The target was a cupin type-2 domain-containing protein from Actinomycetes, and the sequence we worked with may be only one domain of it. The binder was an antibody Fv, one heavy-chain and one light-chain variable domain. Every structure and every effect on binding I describe was computed; nothing was measured. Numbering ran sequentially along each chain.

The target sequence: MPTIASSATRRFELHGSVFTSYVSPTTSASTELCGWMLEVAPNTPGAEHAVSNEEMLLVLSGRLTVHIDGVSTTLGPGDVAQVPAGSNFRVHTEIDPARVWVATTVGLSAELPDGSTLTPPWAR

The starting design: VH: EVQLVESGGGLIQPGGSLRLSCAASGLTVSKHHMHWVRQAPGKGLEWVSVLHVEGDTYYADSVKGRFTISRNNSKNTLYLQMNSLRAEDTAIYYCAREKLGSFLSWGQGTLVTVSS VL: DIQMTQSPSSVSASVGDRVTITCRASQGIASQLAWYQQKPGKAPQLLIYAINRLNSGVPPRFSGSGSGTDFTLTITSLQPEDFASYYCQQSLSYKSATFGGGTKVEIK

Computed backbone of the complex, before any changes:
Amino acid sequence: MPTIASSATRRFELHGSVFTSYVSPTTSASTELCGWMLEVAPNTPGAEHAVSNEEMLLVLSGRLTVHIDGVSTTLGPGDVAQVPAGSNFRVHTEIDPARVWVATTVGLSAELPDGSTLTPPWAR
Amino acid sequence: EVQLVESGGGLIQPGGSLRLSCAASGLTVSKHHMHWVRQAPGKGLEWVSVLHVEGDTYYADSVKGRFTISRNNSKNTLYLQMNSLRAEDTAIYYCAREKLGSFLSWGQGTLVTVSS
Amino acid sequence: DIQMTQSPSSVSASVGDRVTITCRASQGIASQLAWYQQKPGKAPQLLIYAINRLNSGVPPRFSGSGSGTDFTLTITSLQPEDFASYYCQQSLSYKSATFGGGTKVEIK
């Protein structure tokens, strides 16, 4: 049974957020799923982007405001955001930080506001 | 305002080689996944190849080992080097810019004819 | 390899008709399905991506639906400019893409 110890993860930082990859083609030889821990520092305004693949965000601690296709919702521990493929979305924090488990599928690309493509290294 | 212009098509004998170019304006080629798609006369669309922003390349089985996708970032141009051409490679070749798995921007195509 | 089976191969229709084109994938492709319109002598144009999201400038008479392996493009009131060929395309694997065989919509 494959298990991924926290010592076998890959850590990435981007704009004050920390992405810890547990499941991806590189981290675990995954062929279908990707999963990472997202840690969002307090007072993080977030950046709008679109994703090629559906994503699920489960809040484990703190508070996270998600903006999905023009609708904002604030989530607490145990709440889930489901981001449809092709959606624009942004996450941000106020004074509370957030820890979030993110799941999606292999091959995820993001489209930045300028139209360029980002291939998240934590998902590859 | 986005414009993709293919060139380099023509008549070639089987076994020959051609290099197609796709000059881009209104977008930066190195910031998108870029594709080649072909269409044989009177037939449907067939995906050929992709060059990812990170540099990885992938090919349809029908062209693997014979075709090479590449880019020149200073010229903002995508290329398709086609070797060992066969009659079944006869098609209009389009370059296309990917948006989230779909092909948002297309050129008008360049015709490649492989005939004795 | 994921095969995309598109039907019908052609349809004759009149202006104002409702036209339905279907596409079946040989395995689940999640939300990774797009539709294109191609007029004779022209490059394809993106109509719909991610199953049901209309590309900018596409009229609302076009809609997409489906899930898993079965997908549908619907034109609710056919207009003269809609006589064209239509293609579905899957992009489940980031390493490849596959088109359906096409559907030609012709004037009756």

The site was mostly β-strand, with loops around it. It offered small nonpolar residues (Ala50, Val51, Ala110), polar ones (Ser52, Asn53, Ser109, Thr117, Thr119), two acids (Asp69, Glu111) and one base, Arg124.

On the heavy chain, Lys31 and His33 met the target's Thr117, Glu54 paired with Arg124, Lys99 paired with Glu111, and Leu100 lay against Ala50, Val51 and Ser52. On the light chain, Gln32 bonded to Ser52 and Asn53, Arg53 paired with Asp69, and Tyr94 covered Val106 and Gly107.

The first mutant carried two light-chain substitutions, Q32Y and Y49F. Gln32 had hydrogen-bonded to the backbone of the target's Ser52 and to Asn53; Tyr49 had only grazed Gly86. The pair was predicted to be strongly damaging, so the starting design remained the best design so far. The model settled on no reliable placement, so there were no new contacts to read. An aromatic ring may have been a poor stand-in for the amide at 32, but the two changes were not separated.

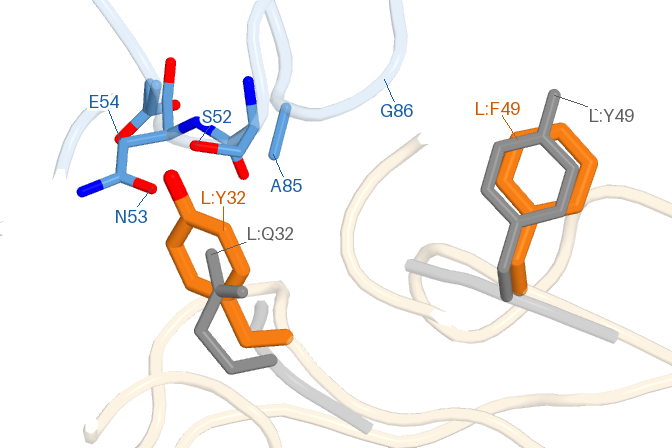
Light-chain Q32Y and Y49F laid onto the earlier design's pose, near target residues Ser52, Asn53 and Gly86, with old side chains gray, new ones orange and the target's blue. Only one of the repeated predictions is pictured each time, with dashes for its possible hydrogen bonds; a bond that most other predictions lack is treated as absent in the text.

The next mutant changed light-chain Gln32 alone, to threonine: Q32T. The same two hydrogen bonds, to Ser52 and Asn53, were at stake. It came out behind in the prediction and was not kept. Thr32 made only slight contact with Asn53, probably because its side chain was too short to reach as glutamine had.

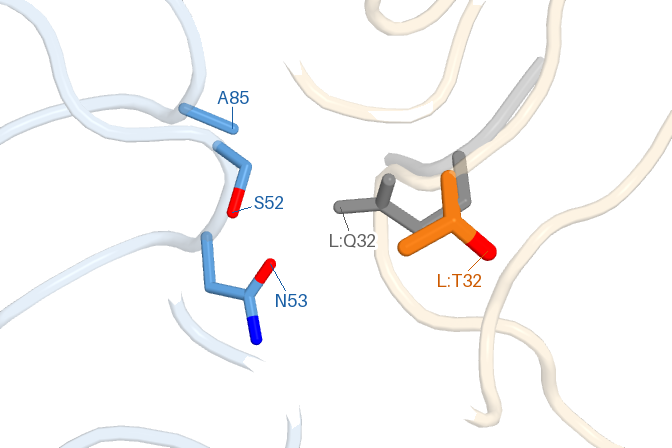
Light-chain Q32T beside target residues Ser52, Asn53 and Ala85.

On the heavy chain, E54D shortened an acid. Glu54 had hydrogen-bonded to the target's Thr119, rested against it, and formed a salt bridge with Arg124. The substitution was predicted to be tolerated, neither better nor worse, and the best design so far stood. Asp54 lost Thr119 but kept the salt bridge, which suggests that the negative charge mattered more than the extra length.

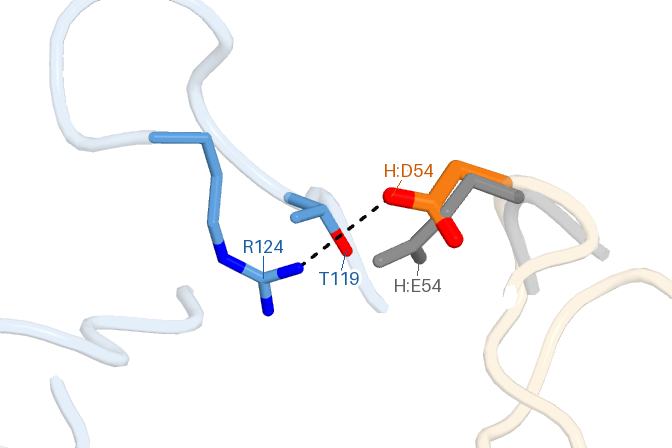
Heavy-chain E54D facing target residues Thr119 and Arg124.

Then came heavy-chain L100F. Leu100 had sat against the target's Ala50, Val51, Ser52 and Glu111. The phenylalanine mutant was predicted to weaken binding and was dropped. Yet Phe100 kept all four contacts and added Gly86, so the contacts did not explain the loss. The larger, flat ring may simply have fitted less comfortably.

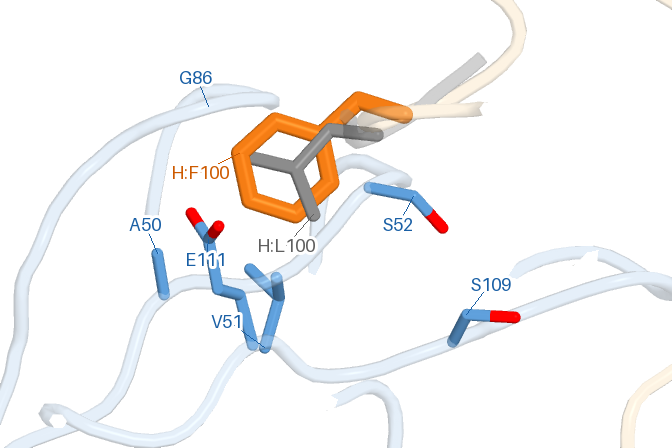
Heavy-chain L100F against target residues Ala50, Val51, Ser52, Gly86 and Glu111.

Heavy-chain H32Y was next. His32 had lightly touched the target's Gly115, Ser116 and Thr117. By the model, this mutant was about as likely to bind as its parent, so nothing was carried forward. Tyr32 did settle more firmly on Gly115 and Ser116, but the added contact brought no predicted gain.

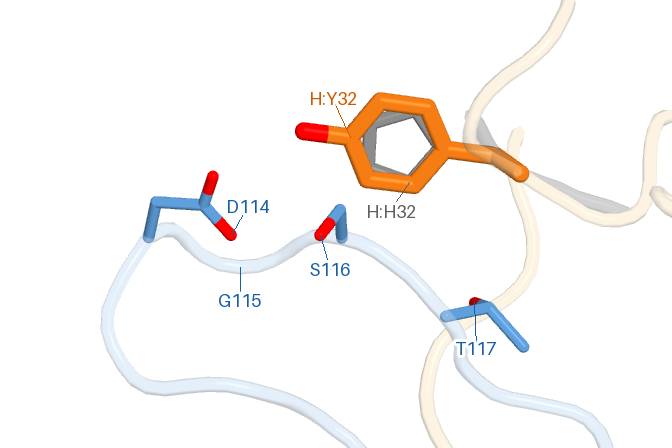
Heavy-chain H32Y beside target residues Gly115, Ser116 and Thr117.

Another mutant paired heavy-chain H32L with light-chain Y94D. His32 made those same light contacts; Tyr94 lay on the target's Val106 and Gly107. Together the substitutions were predicted to be advantageous, and both were carried forward. Leu32 touched the target as lightly as histidine had. Asp94 kept Gly107, gave up Val106 and formed a salt bridge with Arg124, a sensible match of opposite charges. Elsewhere, heavy-chain Arg97 now paired with Glu111 and hydrogen-bonded to the backbone of Gly115, while Leu100 reached Ala110. The prediction could not divide the credit between the two changes.

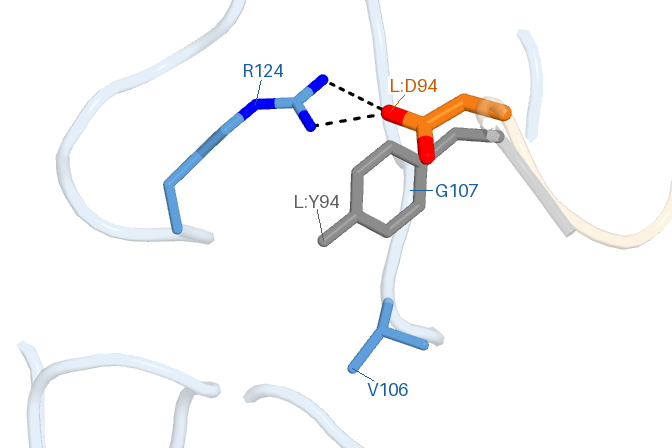
Light-chain Y94D near target residues Val106, Gly107 and Arg124.

Three substitutions followed together: heavy-chain E98D, and light-chain A30Y and N52S. Glu98 had brushed the target's Ser109; Ala30 and Asn52 had no steady contact. This mutant was inferior by the score, and the best design so far was unchanged. Tyr30 gained a contact with Thr105, but Asp98 touched nothing steadily, nor did Ser52 on the light chain, and light-chain Asp94 lost its hold on Gly107. Which change did the harm was not resolved.

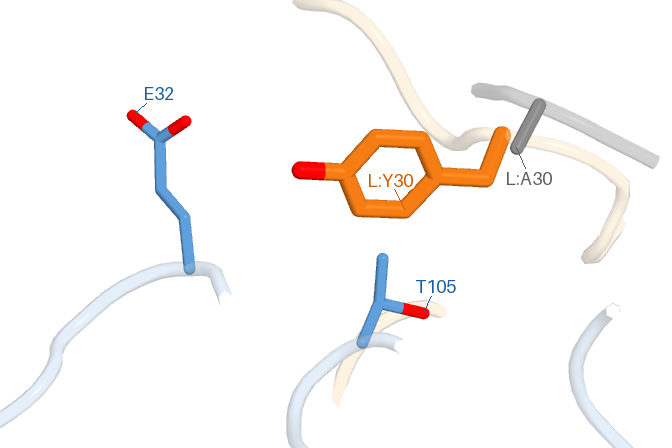
Light-chain A30Y beside target residue Thr105.

The next mutant joined heavy-chain E54Y and K99R to light-chain D94Y. Glu54 was then bonded to Thr119, Lys99 paired with Glu111, and Asp94 touched Gly107 and paired with Arg124. The combination was predicted to weaken binding, and none of it was kept. Tyr54 lay on Thr119 and Arg124, Arg99 kept the salt bridge to Glu111, and Tyr94 returned to Val106 and Gly107. Two acids near the target's Arg124 had gone at once, a plausible cost, though the mixture proved nothing about either one.

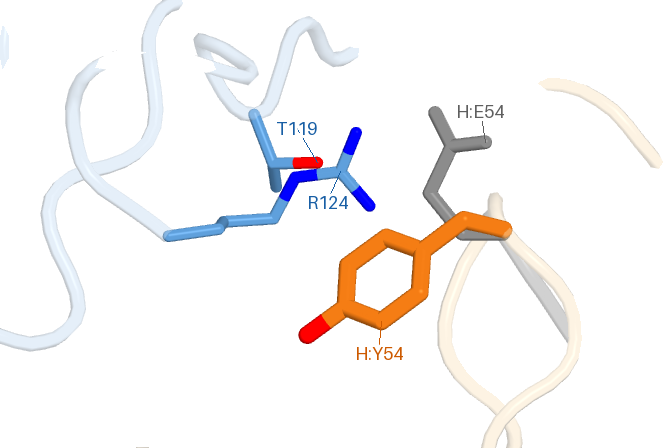
Heavy-chain E54Y against target residues Thr119 and Arg124.

A further triple mutant combined heavy-chain L100K with light-chain Q32H and A50Q. Leu100 now covered Ala50, Val51, Ser52, Ala110 and Glu111; Gln32 bonded to the backbone of Ser52; light-chain Ala50 lightly touched Ala85 and Gly86. The model made this mutant far less likely to bind, and the best design so far stayed put. With no dependable pose, there were no new contacts to discuss. Placing a charged lysine where leucine had met small nonpolar residues was one likely problem among three changes.

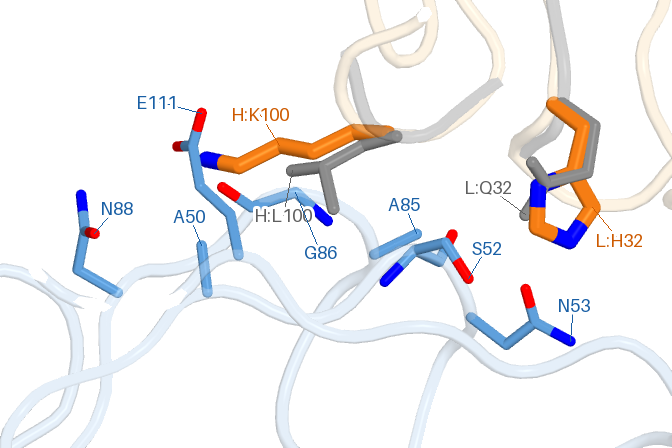
Heavy-chain L100K and light-chain Q32H laid onto the earlier design's pose, near target residues Ala50, Ser52, Asn53 and Glu111.

Heavy-chain K99R was then tried by itself. Lys99 had held the target's Glu111 through a salt bridge. This mutant came out ahead in the prediction, and Arg99 was carried forward. It kept the salt bridge and also lay against Glu111, while Leu100 let go of that residue. Arginine's broader charged group probably suited the acid better than lysine's. The result also suggested that K99R was not what had hurt the earlier triple mutant.

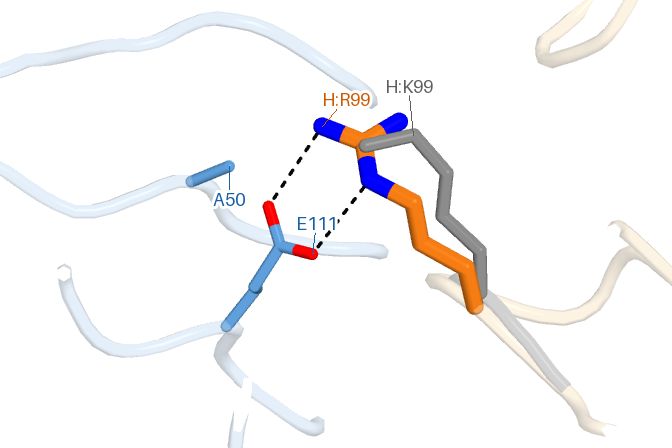
Heavy-chain K99R facing target residues Glu111 and Ala50.

Next, heavy-chain E54Y and R99N were combined with light-chain D94T. Glu54 touched Thr119 and was again paired with Arg124; Arg99 held Glu111; Asp94 rested on Gly107. The result was predicted to be severely damaging, and all three were dropped. The pose was too uncertain to read. Three charged side chains had been replaced by neutral ones, which may well have cost the pairings with Arg124 and Glu111, but the shares could not be told apart.

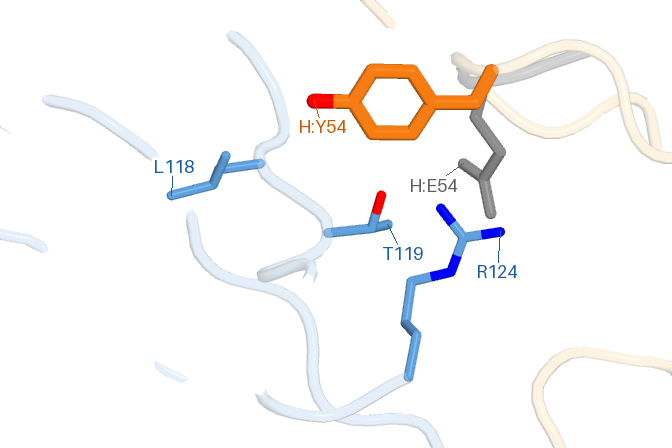
Heavy-chain E54Y laid onto the earlier design's pose, near target residues Thr119 and Arg124.

Light-chain Q32K returned to a familiar position, where Gln32 was bonded to the backbone of Ser52. The model saw no real difference, so the substitution was tolerated but not adopted. Lys32 swapped that bond for one to Asn53: one polar contact for another, which fits the even result.

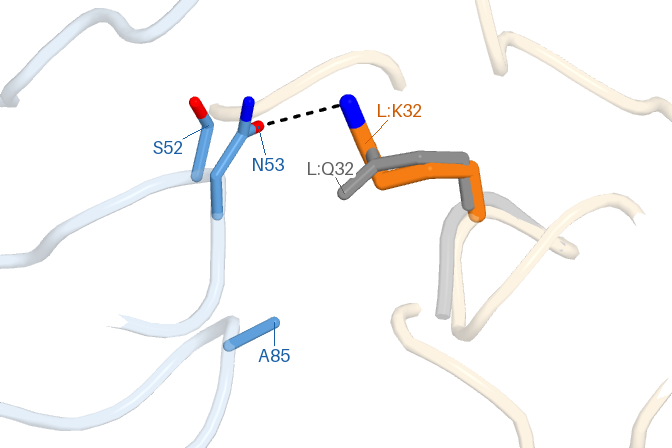
Light-chain Q32K beside target residues Ser52, Asn53 and Ala85.

Three light-chain substitutions came next: A30N, Q32R and N55Q. Ala30 and Asn55 had no steady contact, and Gln32 held the backbone of Ser52. The mutant was predicted to strengthen binding, and all three were carried forward. Arg32 bonded to Ser52, Asn53 and the backbone of Gly107; Asn30 just met Thr105; Gln55 touched nothing steadily. Heavy-chain His33 gained a bond to Thr119, while heavy-chain Asp56 lost a salt bridge with Arg124. Arginine's long, polar side chain offered the clearest reason, but the three were never tested apart.

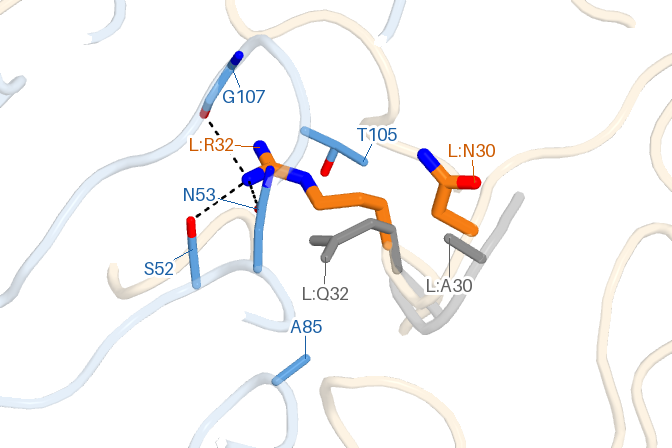
Light-chain Q32R and A30N near target residues Ser52, Asn53, Thr105 and Gly107.

The following mutant carried light-chain S31R and R53N. Ser31 had brushed Ala85. Arg53 had paired with Asp69, bonded to Ser87 and the backbone of Ala85, and covered Gly86. Together they were predicted to weaken binding greatly, and the best design so far held. Neither new residue kept a steady contact. Asp56 and Asp94 both paired with Arg124, yet that did not make up the difference. Losing the positive charge opposite Asp69 was the likeliest cause, though S31R was not ruled out.

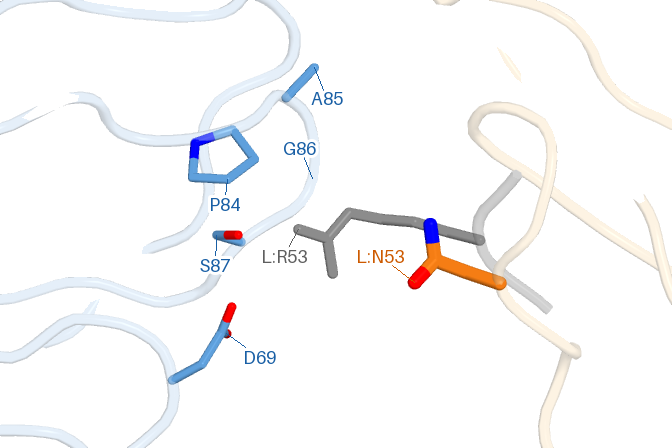
Light-chain R53N near target residues Asp69, Ala85, Gly86 and Ser87.

Another mutant combined heavy-chain R97N with light-chain N30E and R53H. Arg97 had paired with Glu111 and bonded to the backbone of Gly115; Asn30 had grazed Thr105; Arg53 had the contacts just described. By the score it was far inferior, and nothing was kept. Glu30 did gain a bond to Thr105, but Asn97 touched nothing steadily and His53 kept only Gly86. Two arginines facing acids had gone together, so the blame stayed shared.

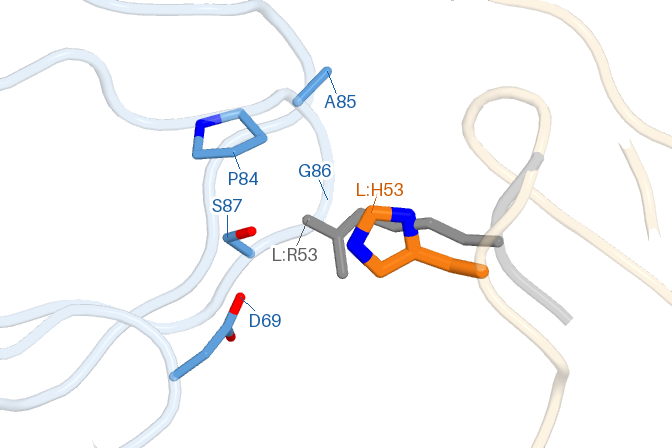
Light-chain R53H near target residues Asp69, Ala85, Gly86 and Ser87.

That left the mutant with A30N, Q32R and N55Q as the overall best. It also carried heavy-chain H32L and K99R and light-chain Y94D, and was predicted to be far superior to the starting design, with a confidently modelled interface.

The final design: VH: EVQLVESGGGLIQPGGSLRLSCAASGLTVSKLHMHWVRQAPGKGLEWVSVLHVEGDTYYADSVKGRFTISRNNSKNTLYLQMNSLRAEDTAIYYCARERLGSFLSWGQGTLVTVSS VL: DIQMTQSPSSVSASVGDRVTITCRASQGINSRLAWYQQKPGKAPQLLIYAINRLQSGVPPRFSGSGSGTDFTLTITSLQPEDFASYYCQQSLSDKSATFGGGTKVEIK

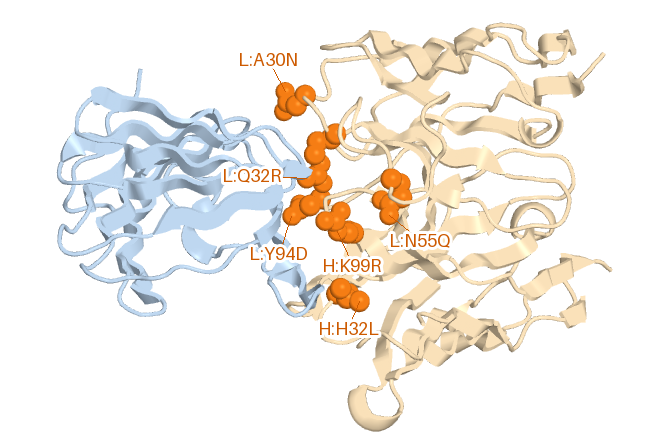
The whole final complex, with the target pale blue, the binder pale orange and the side chains that differ from the start shown as orange spheres.

So what did this target want, as far as the predictions went? They favored matched charges. At heavy-chain 99, arginine facing Glu111 was the one gain isolated to a single substitution. Arginines at heavy-chain 97 and light-chain 53 faced Glu111 and Asp69, and mutants lacking them fell far behind, though always with other changes present. Opposite Arg124, heavy-chain 54 favored an acid: aspartate served about as well as glutamate, while tyrosine appeared only in losing combinations. Aspartate at light-chain 94 belonged to a winning pair, so its own share stayed open.

Heavy-chain 100 favored leucine against the small nonpolar patch; phenylalanine was worse, and lysine failed in company. Light-chain 32 favored a long, polar side chain: glutamine and lysine were level, arginine came with a gain, and threonine fell short. The predictions advised against aromatic residues there, more tentatively, and against giving up charges that already had a partner. They also warned that an extra contact, as at heavy-chain 32 or 100, did not by itself promise better binding.